Biochemist: What surface of the target does this nanobody cover?

Structural biologist: It lies across a strand and neighbouring helices of a GIY-YIG domain-containing protein from the Parcubacteria group. The structures and binding outcomes here are all predicted, not measured.

Biochemist: The target sequence is MKKEYRYYIYIVSNFNRTTYYTGLTNNILRRIIEHREGFGSNFTKKYSLKYLVYYEYYRYIDQAINREKEIKKWRREKKIALISEINPEQNDLSAEIFDSYGINKNNYKEILEDIKNLSSRADARDL

The starting nanobody is DVQLQASGGGSVQAGGSLRLSCVASQNLLGFIAMGWYRQVPGSQRERVALIRVKYTTYAGSVEGRFTISRDNAKNSIYLQMNNLKPEDSAVYYCRAFNPESYWGQGTQVTVSS

Numbering is sequential along each chain, not by an antibody scheme. Mutations are always in the binder and go into the template, the best design so far. Is Tyr55Arg with Pro99Gly expected to keep, gain or lose binding?

Structural biologist: Likely to keep it, so the template stands. Arg55 gives up the tyrosine's contacts with target Asn91, Asp92 and Leu93, while Gly99 trades packing on target Glu56 for a backbone hydrogen bond to Arg67. These may cancel.

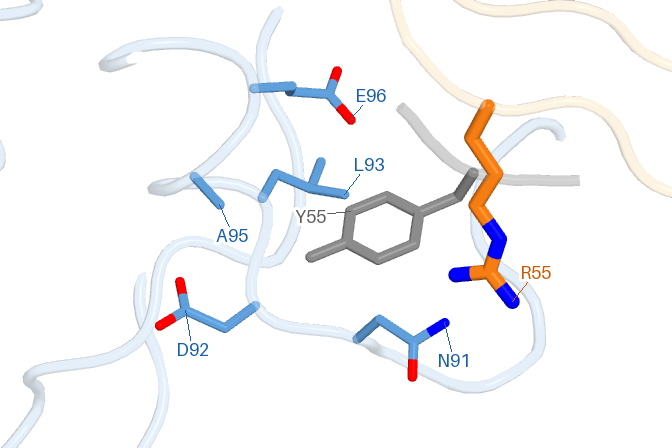
Tyr55Arg near target Asn91, Asp92 and Leu93, with the old side chain gray, the new orange and target residues blue. These views use one predicted model apiece and draw its polar contacts as dashes; only those that persist from model to model count as bonds in the text.

Biochemist: Explain what Arg95Trp with Asn98Leu does to binding.

Structural biologist: It greatly impairs predicted binding. Arg95's salt bridge to target Glu85 disappears, and the uncharged tryptophan only grazes that spot. Position 98 has no stable contact either way, so I suspect the lost charge.

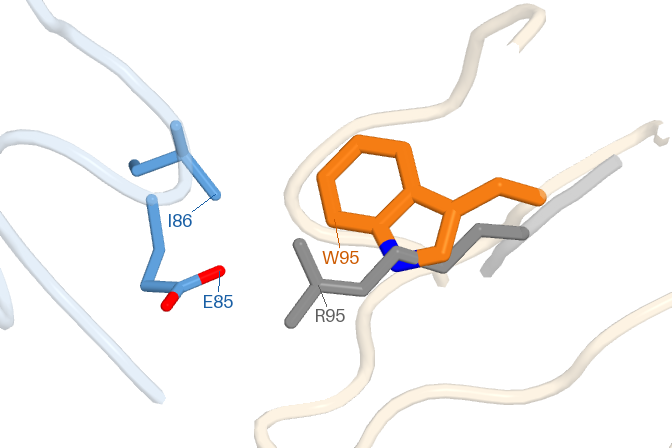
Arg95Trp beside target Glu85 and Ile86.

Biochemist: Does Phe31Tyr with Pro99Met reduce affinity?

Structural biologist: Yes, predicted affinity decreases. Position 31 stays uninvolved, while Met99 packs against target Tyr57 and Tyr58 instead of Glu56. The longer side chain may suit this CDR3 position poorly.

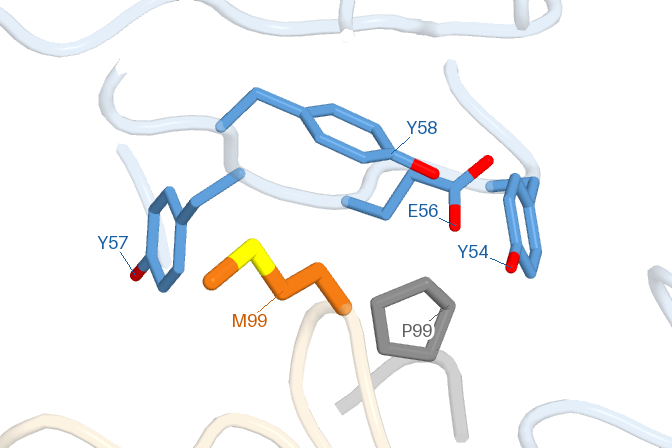
Pro99Met near target Glu56, Tyr57 and Tyr58.

Biochemist: Briefly, how does Ala33Leu with Tyr55His change binding?

Structural biologist: It badly erodes modelled binding. Leu33 still meets target Ile86, but binder Arg52 stops packing there, perhaps crowded out. His55 also loses the tyrosine's hold on target residues 91 to 93.

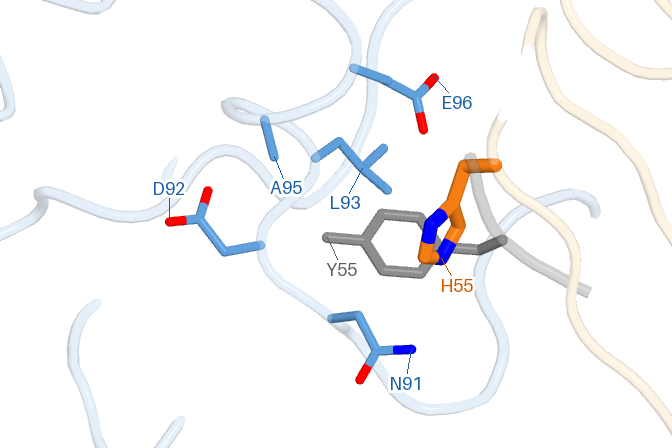
Tyr55His near target Asn91, Leu93 and Glu96.

Biochemist: Should Ile32Val with Phe97Tyr keep, gain or lose binding?

Structural biologist: Likely to gain, and this becomes the template. Tyr97 still packs on target Ile86, and its added hydroxyl allows a hydrogen bond to target Tyr54. Val32 shifts from target Glu56 and Ile86 to Tyr55, and binder Asn98 gains a hydrogen bond to target Tyr57. Either mutation could be responsible.

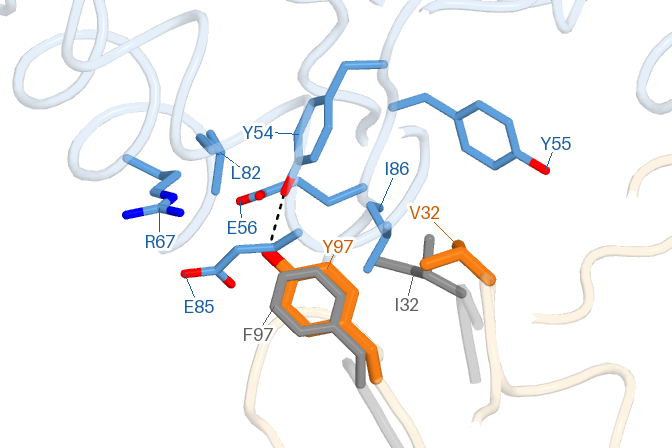
Phe97Tyr and Ile32Val among target Tyr54, Tyr55, Glu56 and Ile86.

Biochemist: What does Leu29Ile with Arg95Ser do?

Structural biologist: It impairs computed binding. Neither residue at 29 holds a contact here, while serine is too short and neutral to replace the salt bridge to target Glu85, the likelier cause.

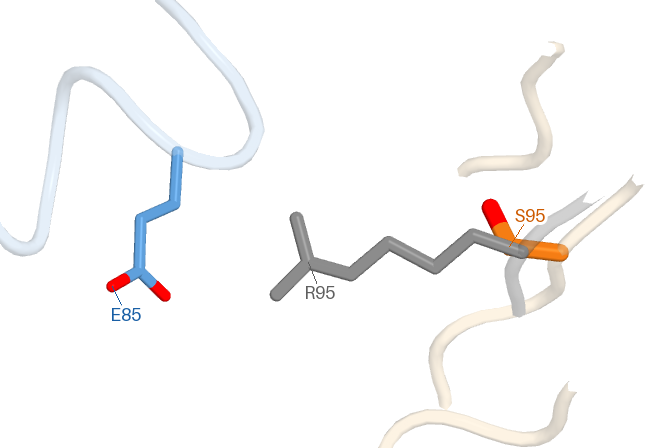
Arg95Ser beside target Glu85.

Biochemist: Does Val53Ala with Arg95Asp lower affinity?

Structural biologist: Yes, predicted affinity falls sharply, and no reliable binding pose emerges. Val53 only brushes target Glu96, whereas Asp95 would face target Glu85 with a like charge, so repulsion is plausible.

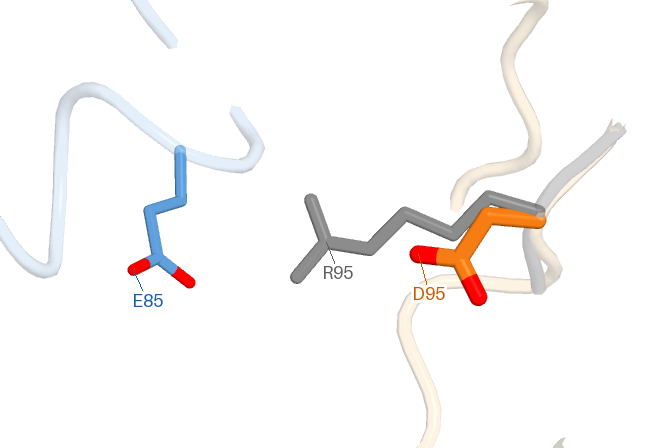
Arg95Asp laid onto the earlier design's pose, beside target Glu85.

Biochemist: How do Met34Leu, Lys54Ser and Pro99Gly together change binding?

Structural biologist: They boost predicted binding, and all three enter the template. Gly99 swaps packing on target Glu56 and Tyr58 for the backbone hydrogen bond to Arg67, perhaps because glycine frees the loop. Binder Leu29 and Arg95 gain hydrogen bonds to target Tyr57 and Glu85. Ser54 gives up a salt bridge to target Asp99, apparently affordably, and position 34 stays out of contact.

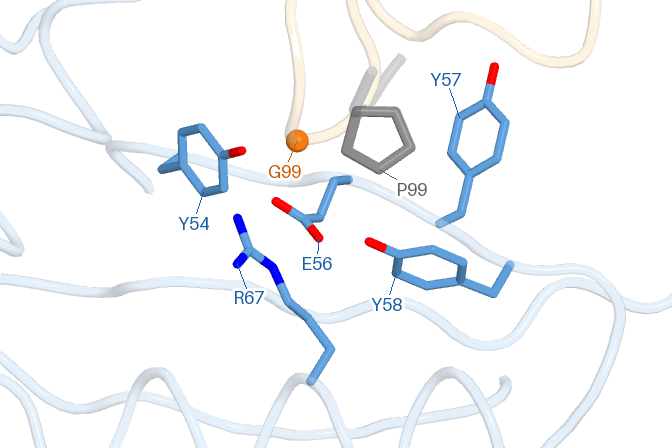
Pro99Gly near target Glu56, Tyr58 and Arg67.

Biochemist: Would Leu50Met, Tyr97Arg and Ser101Tyr keep, gain or lose binding?

Structural biologist: Likely to lose a great deal. Met50 still packs on target Ile86, and Tyr101 and Arg97 both engage target Glu85. But Arg97 lacks the ring's packing on target Tyr54 and brings positive charge near target Arg67, which may outweigh those additions.

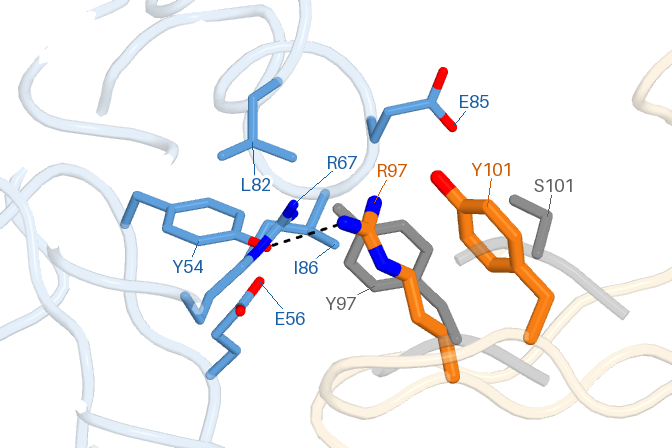
Tyr97Arg and Ser101Tyr among target Tyr54, Arg67, Glu85 and Ile86.

Biochemist: Explain the effect of Tyr55Asp, Arg95Lys and Asn98Asp.

Structural biologist: They severely impair modelled binding. Asp55 stops packing on target Glu96. Lys95 keeps the salt bridge to target Glu85 but not the hydrogen bond to its backbone, and Asp98 loses the one to target Tyr57. Two new carboxylates may also be unwelcome on this acidic surface.

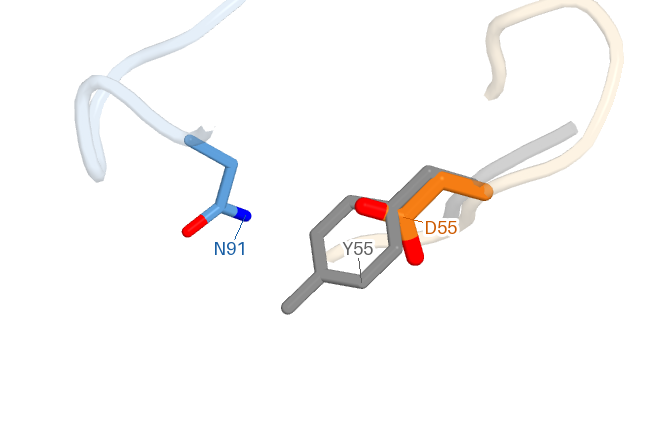
Tyr55Asp near target Asn91, with the old binder laid onto the new pose.

Biochemist: Does Leu50Pro with Ser54Leu weaken affinity?

Structural biologist: Yes, computed affinity drops steeply. Pro50 loses the leucine's packing on target Ile86 and could distort its own strand. Leu54 makes fuller contact with target Glu96 and Asp99, but a greasy side chain offers those acids little.

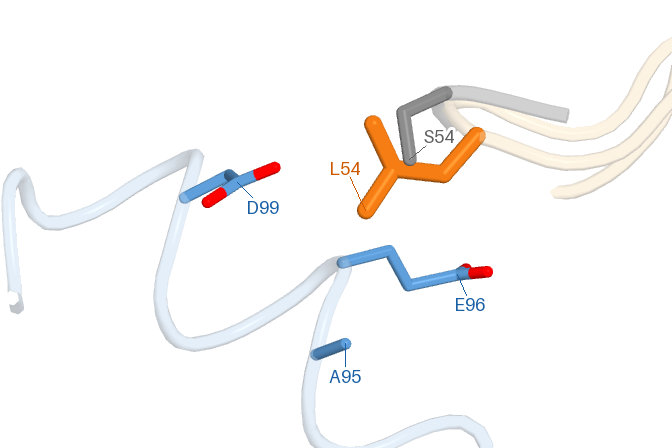
Ser54Leu near target Glu96 and Asp99, with the old binder laid onto the new pose.

Biochemist: How does Leu29Glu with Tyr55Ser change binding?

Structural biologist: It boosts predicted binding, and both are carried forward. Ser55 keeps the packing on target Glu96 and adds a hydrogen bond to it, a possible reason. Glu29 makes the same backbone hydrogen bonds to target Arg6 and Tyr57 as leucine, so the contacts show no role for its charge.

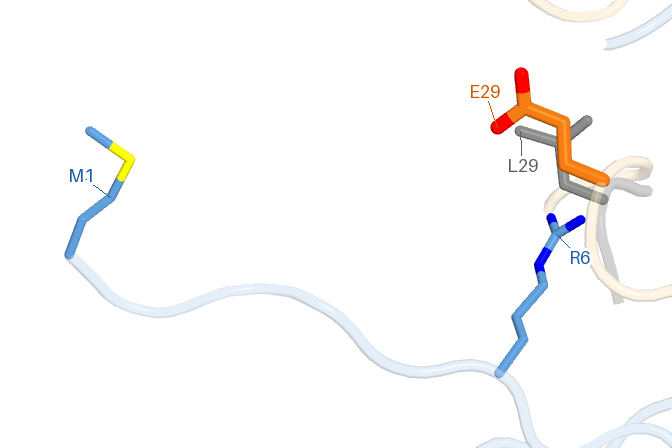
Leu29Glu near target Met1 and Arg6.

Biochemist: Is a design with Glu29Val, Phe31Val and Ala33Arg expected to keep, gain or lose binding?

Structural biologist: Likely to lose heavily, with no dependable pose to inspect. In the template, Glu29 bonds through its backbone, Phe31 skims target Tyr57, and Ala33 sits against target Ile86. A large, charged arginine at that hydrophobic contact is my suspect.

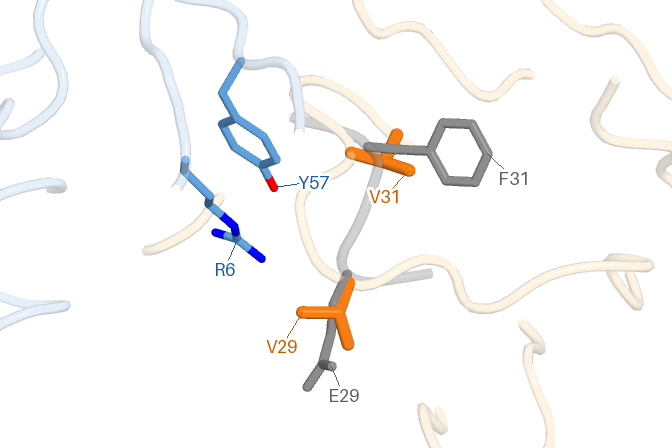
Glu29Val and Phe31Val laid onto the earlier design's pose, near target Arg6 and Tyr57.

Biochemist: What does Ser55Arg with Asn98Leu do to binding?

Structural biologist: It strongly impairs predicted binding, and the pose becomes uncertain. The replaced residues hydrogen-bond to target Glu96 and Tyr57. Arg55 appears in an earlier design that holds level, so losing Asn98's bond may matter more.

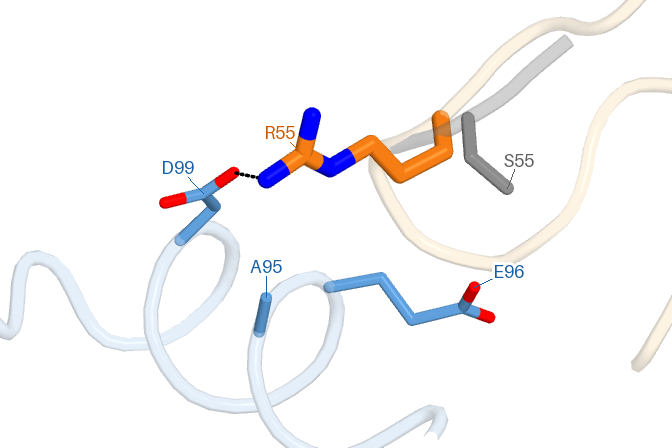
Ser55Arg near target Ala95, Glu96 and Asp99.

Biochemist: Does Ser54Thr with Ser101Pro reduce affinity?

Structural biologist: No, predicted affinity seems steady, and the template stays. Threonine preserves serine's hydrogen bond to the target Glu96 backbone and its packing on Asp99, and also reaches Ser100. Pro101 forfeits only a glancing contact with target Glu85.

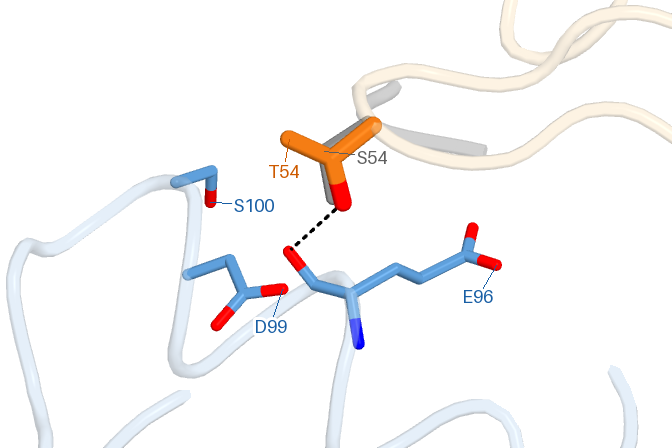
Ser54Thr beside target Glu96, Asp99 and Ser100.

Biochemist: How do Ser54Arg, Tyr97Asp and Gly99Ala change binding?

Structural biologist: They erode computed binding considerably. Arg54 gains a salt bridge to target Asp99 but drops the hydrogen bond to Glu96. Asp97 retains only target Ile86, losing Tyr54 and Glu85, and Ala99 packs on target Glu56 and Tyr58 instead of bonding to Arg67. One salt bridge apparently cannot cover these losses.

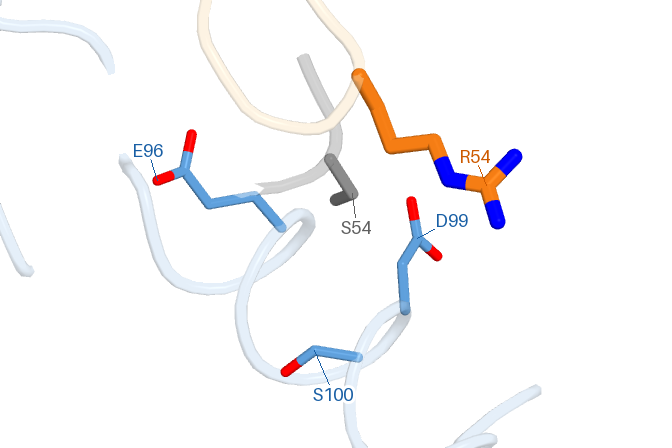
Ser54Arg beside target Glu96, Asp99 and Ser100.

Biochemist: Should Val53His with Tyr97Lys keep, gain or lose binding?

Structural biologist: Likely to lose substantially. His53 moves from target Tyr55 to Glu96 and Ser100. Lys97 pairs with target Glu85 and still hydrogen-bonds to target Tyr54, but no longer packs on it, again suggesting the ring matters. Binder Ser54 and Gly99 also lose their hydrogen bonds.

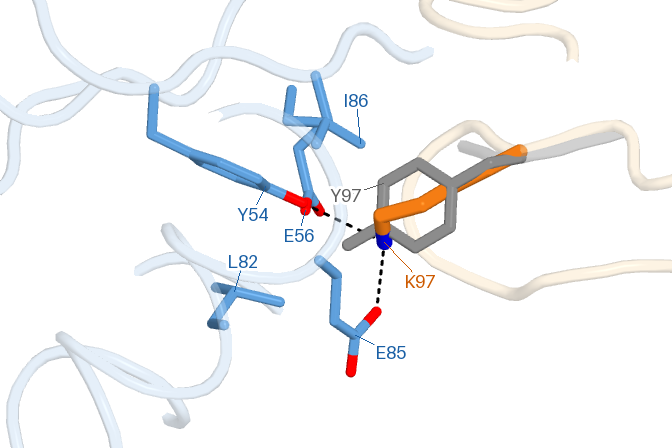
Tyr97Lys among target Tyr54, Glu85 and Ile86.

Biochemist: Which design comes out best overall?

Structural biologist: The one combining Leu29Glu, Ile32Val, Met34Leu, Lys54Ser, Tyr55Ser, Phe97Tyr and Pro99Gly. It is predicted to bind far better than the start, with a confidently modelled interface.

Its sequence is DVQLQASGGGSVQAGGSLRLSCVASQNLEGFVALGWYRQVPGSQRERVALIRVSSTTYAGSVEGRFTISRDNAKNSIYLQMNNLKPEDSAVYYCRAYNGESYWGQGTQVTVSS

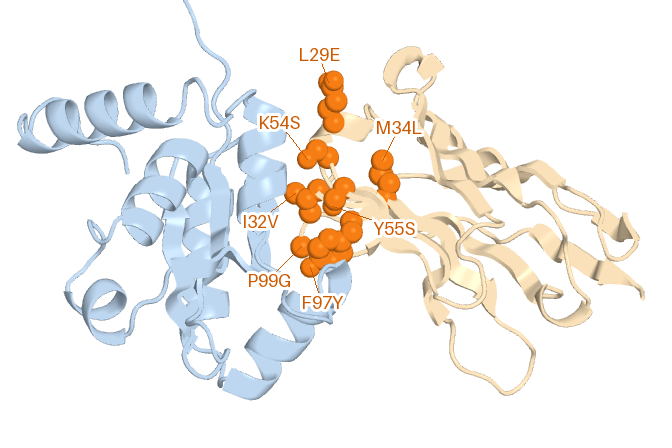
The final complex, with the target pale blue, the binder pale orange and side chains that differ from the start as orange spheres.

Biochemist: So what does this target want from a binder?

Structural biologist: The mutations come in groups, so individual roles are inferred. In CDR3, the predictions favor Arg95 against target Glu85, Tyr97 against target Tyr54 and Ile86, Asn98 bonding to target Tyr57, and Gly99 offering its backbone to target Arg67.

Around target Ile86 they favor the binder's small Ala33, hydrophobic Leu50 and Arg52, which also pairs with target Glu96. Small hydroxyl side chains suit the target's Glu96 and Asp99: serine or threonine at binder position 54, serine at 55. Binder Val32 and the backbone of residue 29 hold the target strand around Tyr57.

They disfavor replacing Arg95 or Asn98, putting a charge at 97, adding bulk at 33 or 99, and placing proline at 50. An extra salt bridge is no guarantee of better predicted binding when it costs ring packing or hydrogen bonds.